User: What is the target, and where is the site?

Expert: It is a cyclic nucleotide-binding domain-containing protein from Thalassomonas, possibly just one domain of it. The site lies mainly on a loop and helices near its N-terminus, where hydrophobic side chains sit among charged ones.

User: Here are the sequences.

Target: MLPLDKIPLLRLMEIANRLDFFEQFSLDEKKSLLDEKARCYICKKGQHLQKEGEYDNNFFLILSGEVSIKRAKDKTPLGQVHPGEFIGEGSFIANKPRSTSARAETDVILLCLDREKLSQLSVKIREKVKDAIISGMAKRIVKLNDINARYRQHAQPDTTKAMPD

Starting minibinder: MRVDFDEYLYLMRNVMGMTFDEFMDEFYDFMRRKNPSLRRRTNAELLYNVDDDEYERLYRDYMRVFERRARRRRRR

Computed backbone of the complex, before any changes:
């Protein structure tokens, strides 16, 4: 990935302004988040944002472009990540190696945050970022619990529920 | 040299009384007027598909015009 030093801040702010994630941020807060060249990067088409098994201790927010997710043992990508969505937040929070590889399907503009960069943000901005991550993870947990309940109902031989009549 | 973006946001908000959306719409219209090859481009096309160097040049040109307008309005 290359540092994003050629794109005007105005362009970045307008790109961000089109994303639901940034609706919670004031114009000044968007500027504060985006105005640090050390936070924004471009990943060229075909390059990886992260590779399975690597320990990067950061996460990404996609501002522009499309990203595919793949595990090494799978022949086809698991899914796509779109502008306004996170990559690597789970492994970052858990302090674990990446569980998937992420590859740019177009040129991708992204915001990259680590613990040091988060600490440099104002408390208000940092809390909003954390709230957005927590909300996304909570939704994922609910969805996984629903899937797991259906899987246990179909796949498990739970004889304790069988009535001896 | 880096333009003082904070001063331009101040002028936009407090002197010109514009929202960011209004400011960007005006900038897109400026781009279309200044470069005939962009005349038929949508706002999204201007945002995503214009070459970075061209975007930066038009942005800097627009900021000069905008600053002069804001100075005239402040004197009233």
């Amino acid at each position: 990935m290359l540092p994003l030093d050629k794109i005007p801040l105005l362009r970045l702010m307008e790109i961000a302004n089109r994303l639901d994630f940034f609706e919670q941020f004031s114009l000044d807060e968007k500027k504060s988040l985006l105005d640090e060249k050390a936070r924004c990067y471009i990943c060229k088409k075909g390059q990886h944002l992260q590779k399975e098994g690597e320990y990067d201790n950061n996460f990404f927010l996609i501002l522009s472009g499309e990203v595919s997710i793949k595990r090494a043992k799978d022949k086809t990508p698991l899914g796509q990540v779109h502008p306004g969505e996170f990559i690597g937040e789970g492994s970052f929070i858990a302090n674990k190696p990446r569980s998937t590889s992420a590859r740019a399907e177009t040129d991708v503009i992204l915001l990259c945050l680590d613990r040091e960069k988060l600490s440099q943000l104002s408390v208000k901005i940092r809390e909003k970022v954390k709230d957005a991550i927590i909300s996304g993870m909570a939704k994922r947990i609910v969805k996984l619990n629903d899937i797991n309940a259906r899987y246990r109902q179909h796949a498990q031989p739970d004889t304790t529920k069988a009535m001896p009549d | 040299m880096r333009v003082d973006f904070d001063e331009y946001l101040y002028l936009m908000r407090n002197v010109m009384g514009m929202t960011f959306d209004e400011f960007m719409d005006e900038f897109y219209d400026f781009m279309r007027r200044k470069n005939p090859s962009l005349r038929r481009r949508t706002n999204a096309e201007l945002l995503y598909n214009v070459d970075d160097d061209e975007y930066e040049r038009l942005y800097r040109d627009y900021m000069r015009v905008f600053e002069r307008r804001a100075r005239r309005r402040r004197r009233r």

How is each mutant judged?

Expert: Against the parent, the best design so far. All structures and binding outcomes here are computed, not measured.

User: What does Glu26→Asp/Ala44→Asp/Asp52→Asn do to the binder?

Expert: It is predicted to boost binding, and becomes the parent. Asp44, in helix 3, gains a salt bridge to target Arg18. Asn52, in helix 4, trades a salt bridge with target Arg11 for a hydrogen bond, packs against Ile7 and hydrogen-bonds to Lys6's backbone. Asp26 makes no lasting contact, and binder Asp21 loses its hydrogen bond to target Asn17. The new polar pairings may explain the gain.

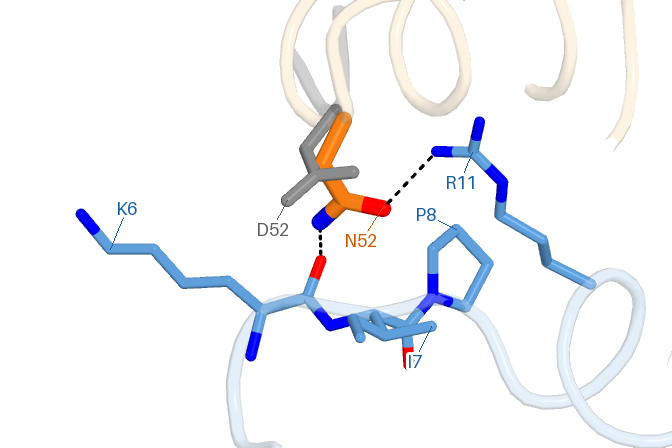
Asp52→Asn by target Lys6, Ile7, Pro8 and Arg11, with the old side chain gray, the new orange and the target blue. Dashes in these pictures mark polar contacts in a single prediction; the text goes by what most predictions agree on, which may be fewer bonds.

User: What about Phe5→Tyr/Asp6→Leu/Leu9→Phe, in helix 1?

Expert: It ranks worse. Leu6 cannot keep the salt bridge to target Lys31, a plausible cost. Phe9 reaches target Leu10 and Met13, but Tyr5 loses Met13 and binder Phe27 loses Leu10.

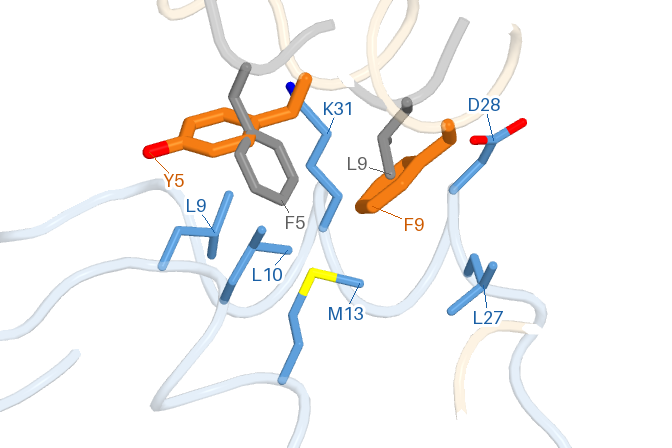
Phe5→Tyr and Leu9→Phe near target Leu10, Met13 and Lys31.

User: And Phe5→Tyr/Asp51→Pro?

Expert: This is expected to hurt. Tyr5 gives up target Leu10, while loop position 51 still only grazes target Arg11. Either lost packing or a stiffer loop could be responsible.

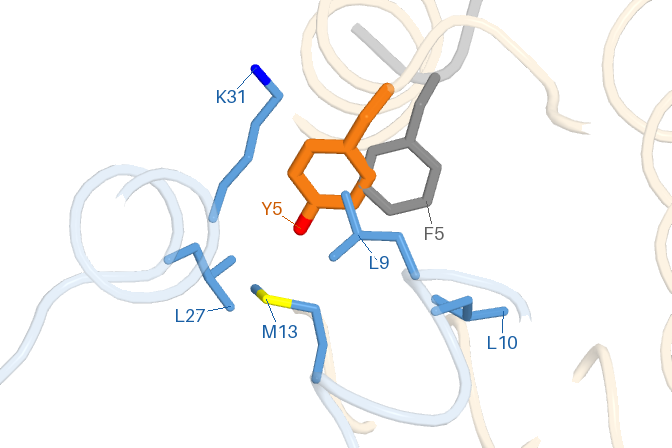
Phe5→Tyr near target Leu9, Leu10, Met13 and Lys31.

User: Glu54→Leu?

Expert: It is predicted to be harmless but no gain, so the parent stays. Neither side chain at this helix 4 position keeps contact with the target.

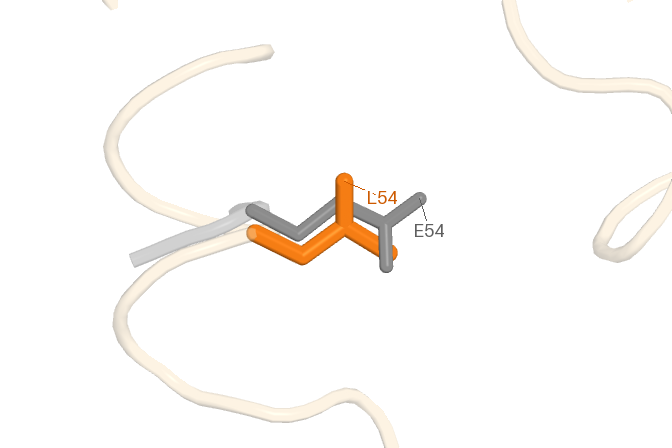
Glu54→Leu, with no target residue near enough to draw.

User: How does Leu47→Met/Tyr55→Arg/Glu56→Ile fare?

Expert: It ranks far worse, with no reliable placement on the target. In the parent, Leu47 lies against target Glu14, Ile15 and Arg18, Tyr55 against Pro8 and Arg11, and Glu56 against Pro8. Arg55 might repel Arg11, besides removing a ring.

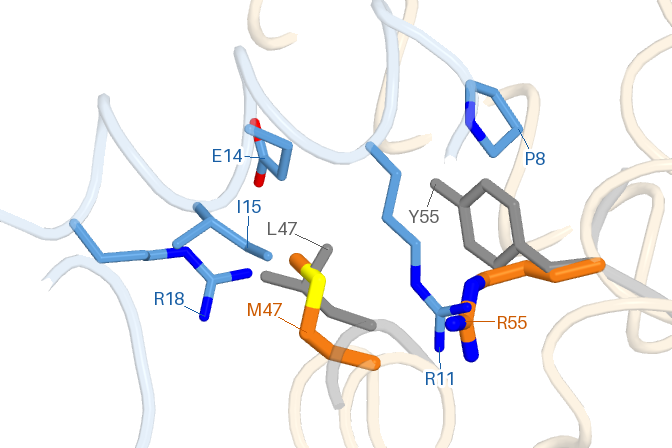
Leu47→Met and Tyr55→Arg overlaid on the parent's pose, near target Pro8, Arg11 and Ile15.

User: Phe27→Tyr/Asn52→Trp?

Expert: It is expected to hurt badly, and the binding mode becomes uncertain. Tyr27 adds a hydroxyl to a ring that lay against target Leu10, and bulky tryptophan probably cannot reproduce Asn52's hydrogen bonds.

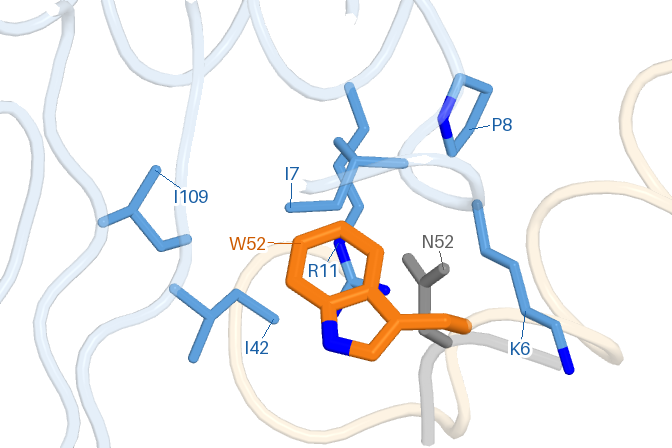
Asn52→Trp near target Lys6, Ile7, Pro8 and Arg11.

User: What happens with Asp6→Gln/Leu9→Ile/Tyr28→Phe?

Expert: It is far inferior by the score and has no trustworthy pose. The parent's Asp6 and Leu9 both meet target Lys31, while Tyr28 only brushes Glu14 and Arg18. The changes look mild, but neutral glutamine cannot form Asp6's salt bridge.

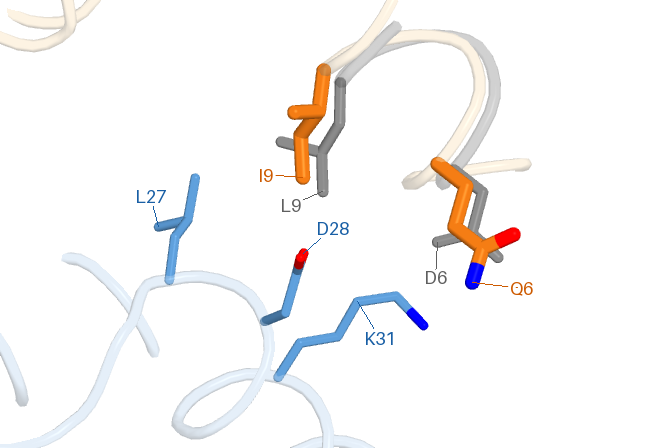
Leu9→Ile and Asp6→Gln overlaid on the parent's pose, near target Leu27, Asp28 and Lys31.

User: Leu47→Ser/Glu56→Gln?

Expert: This is predicted to diminish binding sharply, leaving the pose unresolved. Gln56 is about the size of the glutamate that meets target Pro8, so the likelier cause is serine, too small and polar to cover target Ile15.

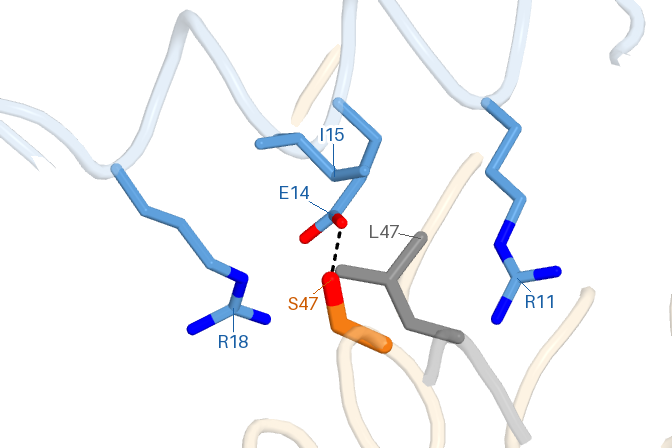
Leu47→Ser near target Arg11, Glu14, Ile15 and Arg18.

User: And Arg13→Ile/Glu56→Leu?

Expert: It ranks worse. Leu56 still meets target Pro8, and binder Tyr10 picks up target Leu27. However, the binder's salt bridges from Arg13 to Asp28 and from Asp6 to Lys31 disappear, suggesting that helix 1 relies on charge pairing.

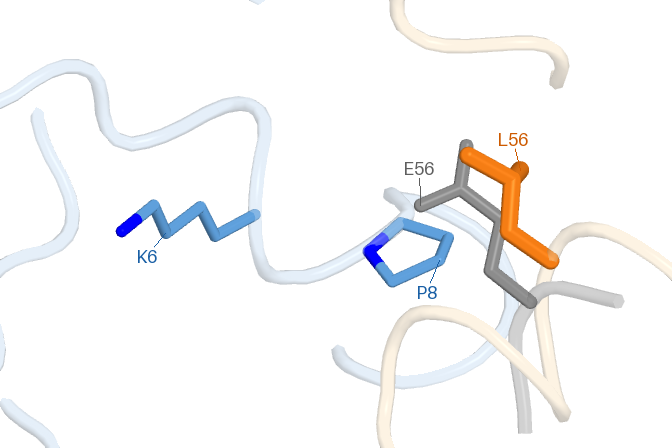
Glu56→Leu near target Lys6 and Pro8.

User: Phe20→Leu/Asp21→Tyr/Glu56→Leu?

Expert: The prediction is that it is harmful. In helix 2, Phe20 rested on target Leu10, Asn17 and Leu27, whereas the smaller leucine hardly reaches the surface. That may outweigh removing Asp21's negative charge near target Glu14. Leu56 keeps Pro8 and binder Asn52 gains target Ile42, but Arg13's salt bridge goes, as does packing on target Met13 and Arg18.

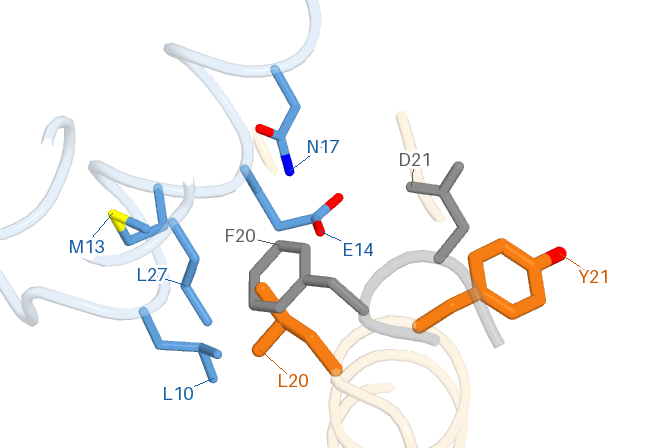
Phe20→Leu and Asp21→Tyr near target Leu10, Glu14, Asn17 and Leu27.

User: What about Leu47→His/Val50→Ala/Asp51→Glu?

Expert: It ranks much worse, with no dependable docking. Histidine puts a polar ring where leucine met target Ile15. Alanine might also loosen the loop, where Val50's hydrogen bond to target Arg11 involves the backbone and Asp51 makes only glancing contact.

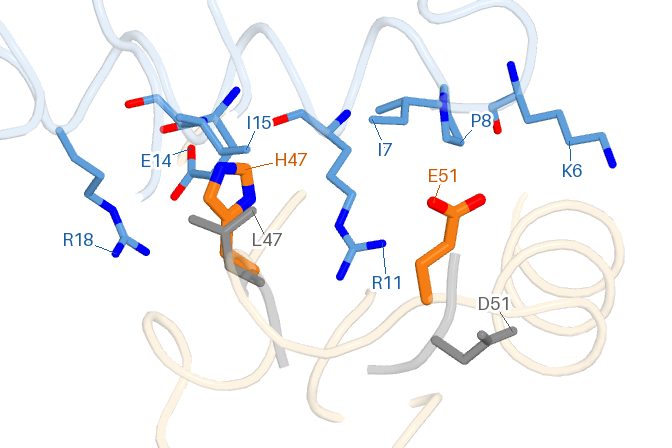
Leu47→His and Asp51→Glu overlaid on the parent's pose, near target Arg11, Glu14 and Ile15.

User: Met24→Phe/Val50→Ile/Glu56→Asp?

Expert: By the score, it is inferior. Each position keeps its target partners: Leu10 and Glu14 for Phe24, Arg11 for Ile50, and Pro8 for Asp56. Yet binder Arg13 loses Asp28 and binder Phe27 loses Leu10, perhaps because the rigid ring at 24 shifts the fit.

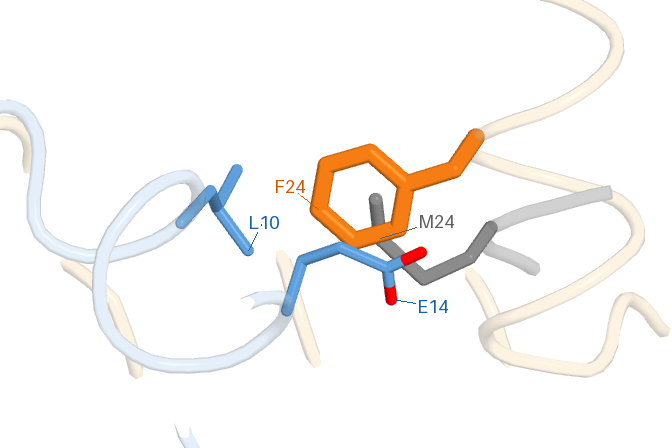
Met24→Phe near target Leu10 and Glu14.

User: Asp6→Gln/Tyr48→Leu/Asn52→Asp?

Expert: It is predicted to be very harmful, and no clear pose emerges. It removes the charge facing target Lys31, the ring on Ile15 and the amide by Lys6's backbone. The starting design also has Asp52, so that reversion seems unlikely to explain everything.

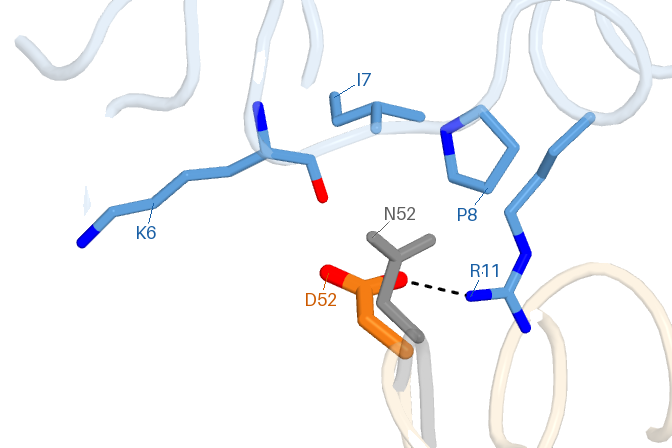
Asn52→Asp near target Lys6, Ile7, Pro8 and Arg11.

User: How about Phe20→Tyr/Phe23→Tyr/Leu47→Ala?

Expert: It is expected to hurt greatly, with no convincing complex. Both phenylalanines lay against target Leu10, where hydroxyls may be costly to bury, and alanine removes most of the side chain covering target Ile15.

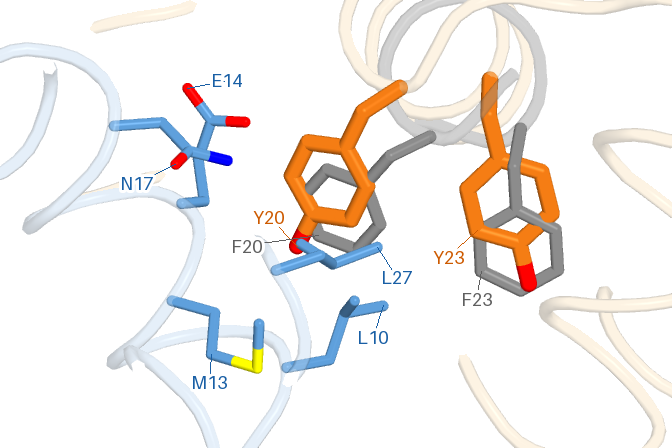
Phe20→Tyr and Phe23→Tyr near target Leu10, Met13 and Leu27.

User: Val50→Leu?

Expert: It is expected to help, and is carried forward. The backbone-mediated hydrogen bond with target Arg11 persists and nothing new appears, so contacts do not explain the gain. Leucine may simply suit the loop's shape.

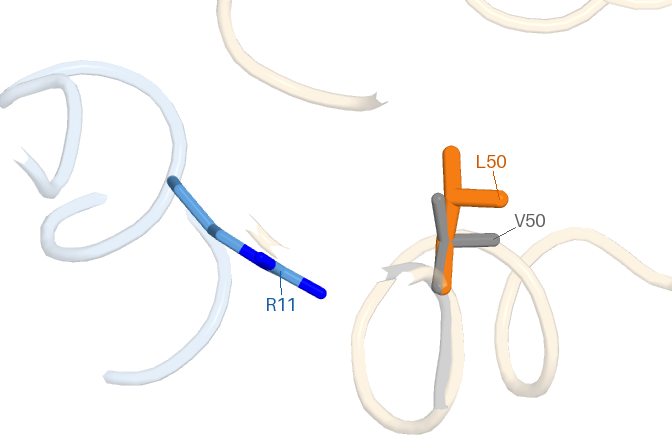
Val50→Leu beside target Arg11.

User: Tyr28→Phe/Asn52→Met/Tyr55→Ala?

Expert: This ranks far below the parent and cannot be placed with confidence. Tyr28 only skimmed target Glu14, so the likelier costs are Asn52's hydrogen bonds and Tyr55's ring against target Pro8 and Arg11.

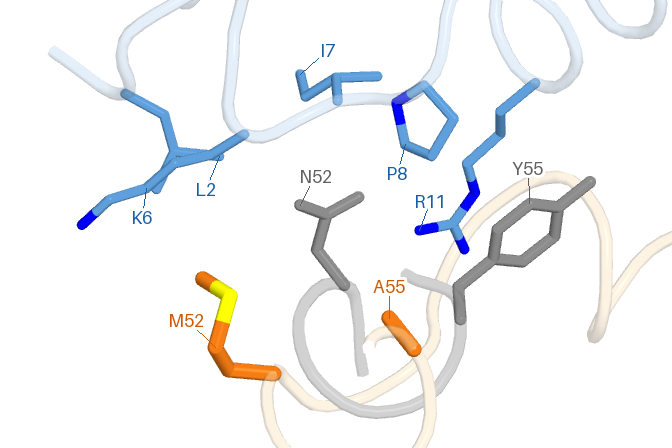
Asn52→Met and Tyr55→Ala overlaid on the parent's pose, near target Lys6, Pro8 and Arg11.

User: Phe5→Tyr/Tyr59→Ala?

Expert: It is superior by the score and becomes the parent. Tyr5 loses target Met13, and Ala59, in helix 4, leaves Pro8 and scarcely reaches Leu10. Elsewhere, binder Asp21 regains its hydrogen bond to Asn17, Leu46 gains a backbone-mediated one with Arg11, and Asn52 shifts from Ile7 to Pro8. A smaller residue 59 may let the binder settle differently. Tyr5 also appears in earlier mutants that rank worse, but neither mutation is tested alone.

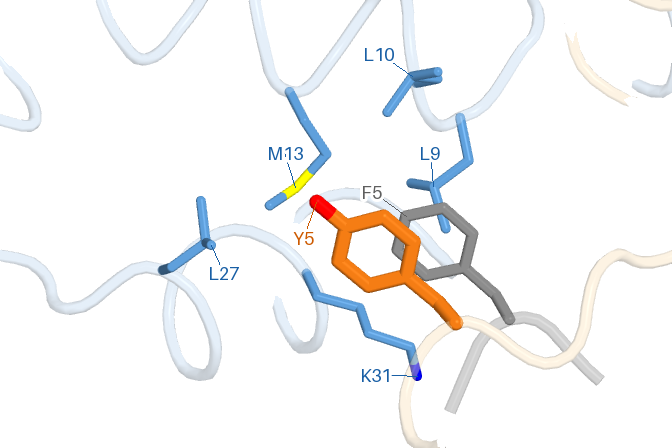
Phe5→Tyr near target Leu9, Leu10, Met13 and Lys31.

User: Tyr48→Ala/Tyr55→Phe/Glu56→Pro?

Expert: It is predicted to diminish binding severely, with no credible pose. Alanine removes the ring against target Ile15 and Ser64. Phe55 drops a hydroxyl from the ring by target Pro8, Leu10 and Arg11, and proline may distort helix 4 beside Pro8.

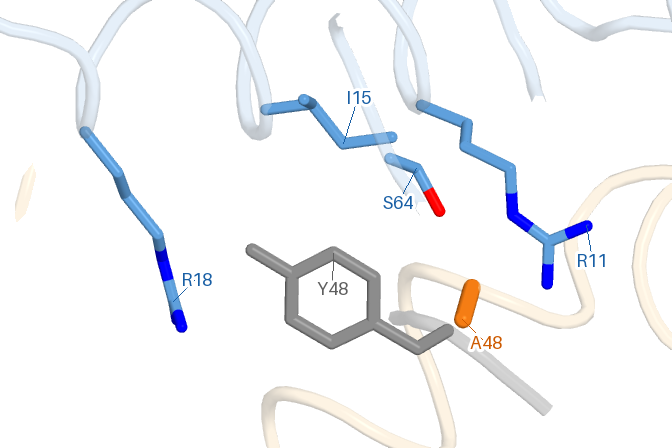
Tyr48→Ala overlaid on the parent's pose, near target Ile15 and Ser64.

User: Which design is best overall?

Expert: The one carrying Phe5→Tyr/Glu26→Asp/Ala44→Asp/Val50→Leu/Asp52→Asn/Tyr59→Ala. It ranks far better than the start, with a confidently predicted interface.

Its sequence: MRVDYDEYLYLMRNVMGMTFDEFMDDFYDFMRRKNPSLRRRTNDELLYNLDNDEYERLARDYMRVFERRARRRRRR

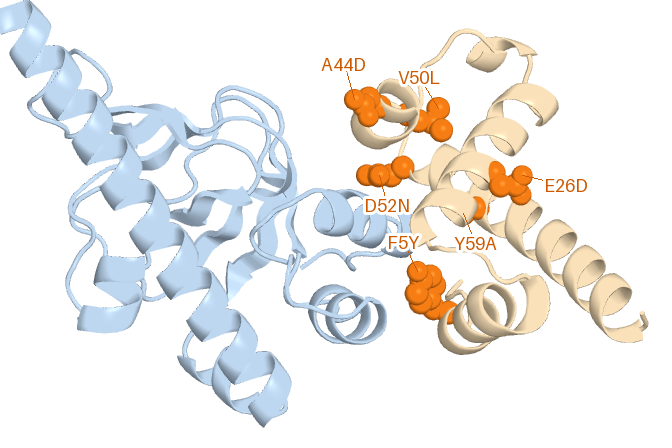
The final complex, with the target pale blue, the binder pale orange and side chains that differ from the start as orange spheres.

User: So what does this target want from a binder?

Expert: The predictions favor a hydrophobic cluster around target Leu10, built from binder Tyr5, Phe20, Phe23, Met24 and Phe27. They also favor Leu47 and Tyr48 over target Ile15, and Tyr55 against Pro8 and Arg11. Target Arg11 takes hydrogen bonds from the binder's Asn52 and, through backbone, Leu46, Leu47 and Leu50. Around these patches, complementary charges pair binder Asp6 with Lys31, Arg13 with Asp28 and Asp44 with Arg18.

The things to avoid are neutralizing helix 1's salt bridges, shrinking Phe20 or Tyr48, putting bulky residues at 52, and replacing Leu47 or Tyr55. Most of these lessons are inferred from combined mutations, and only Leu50 shows a predicted gain on its own.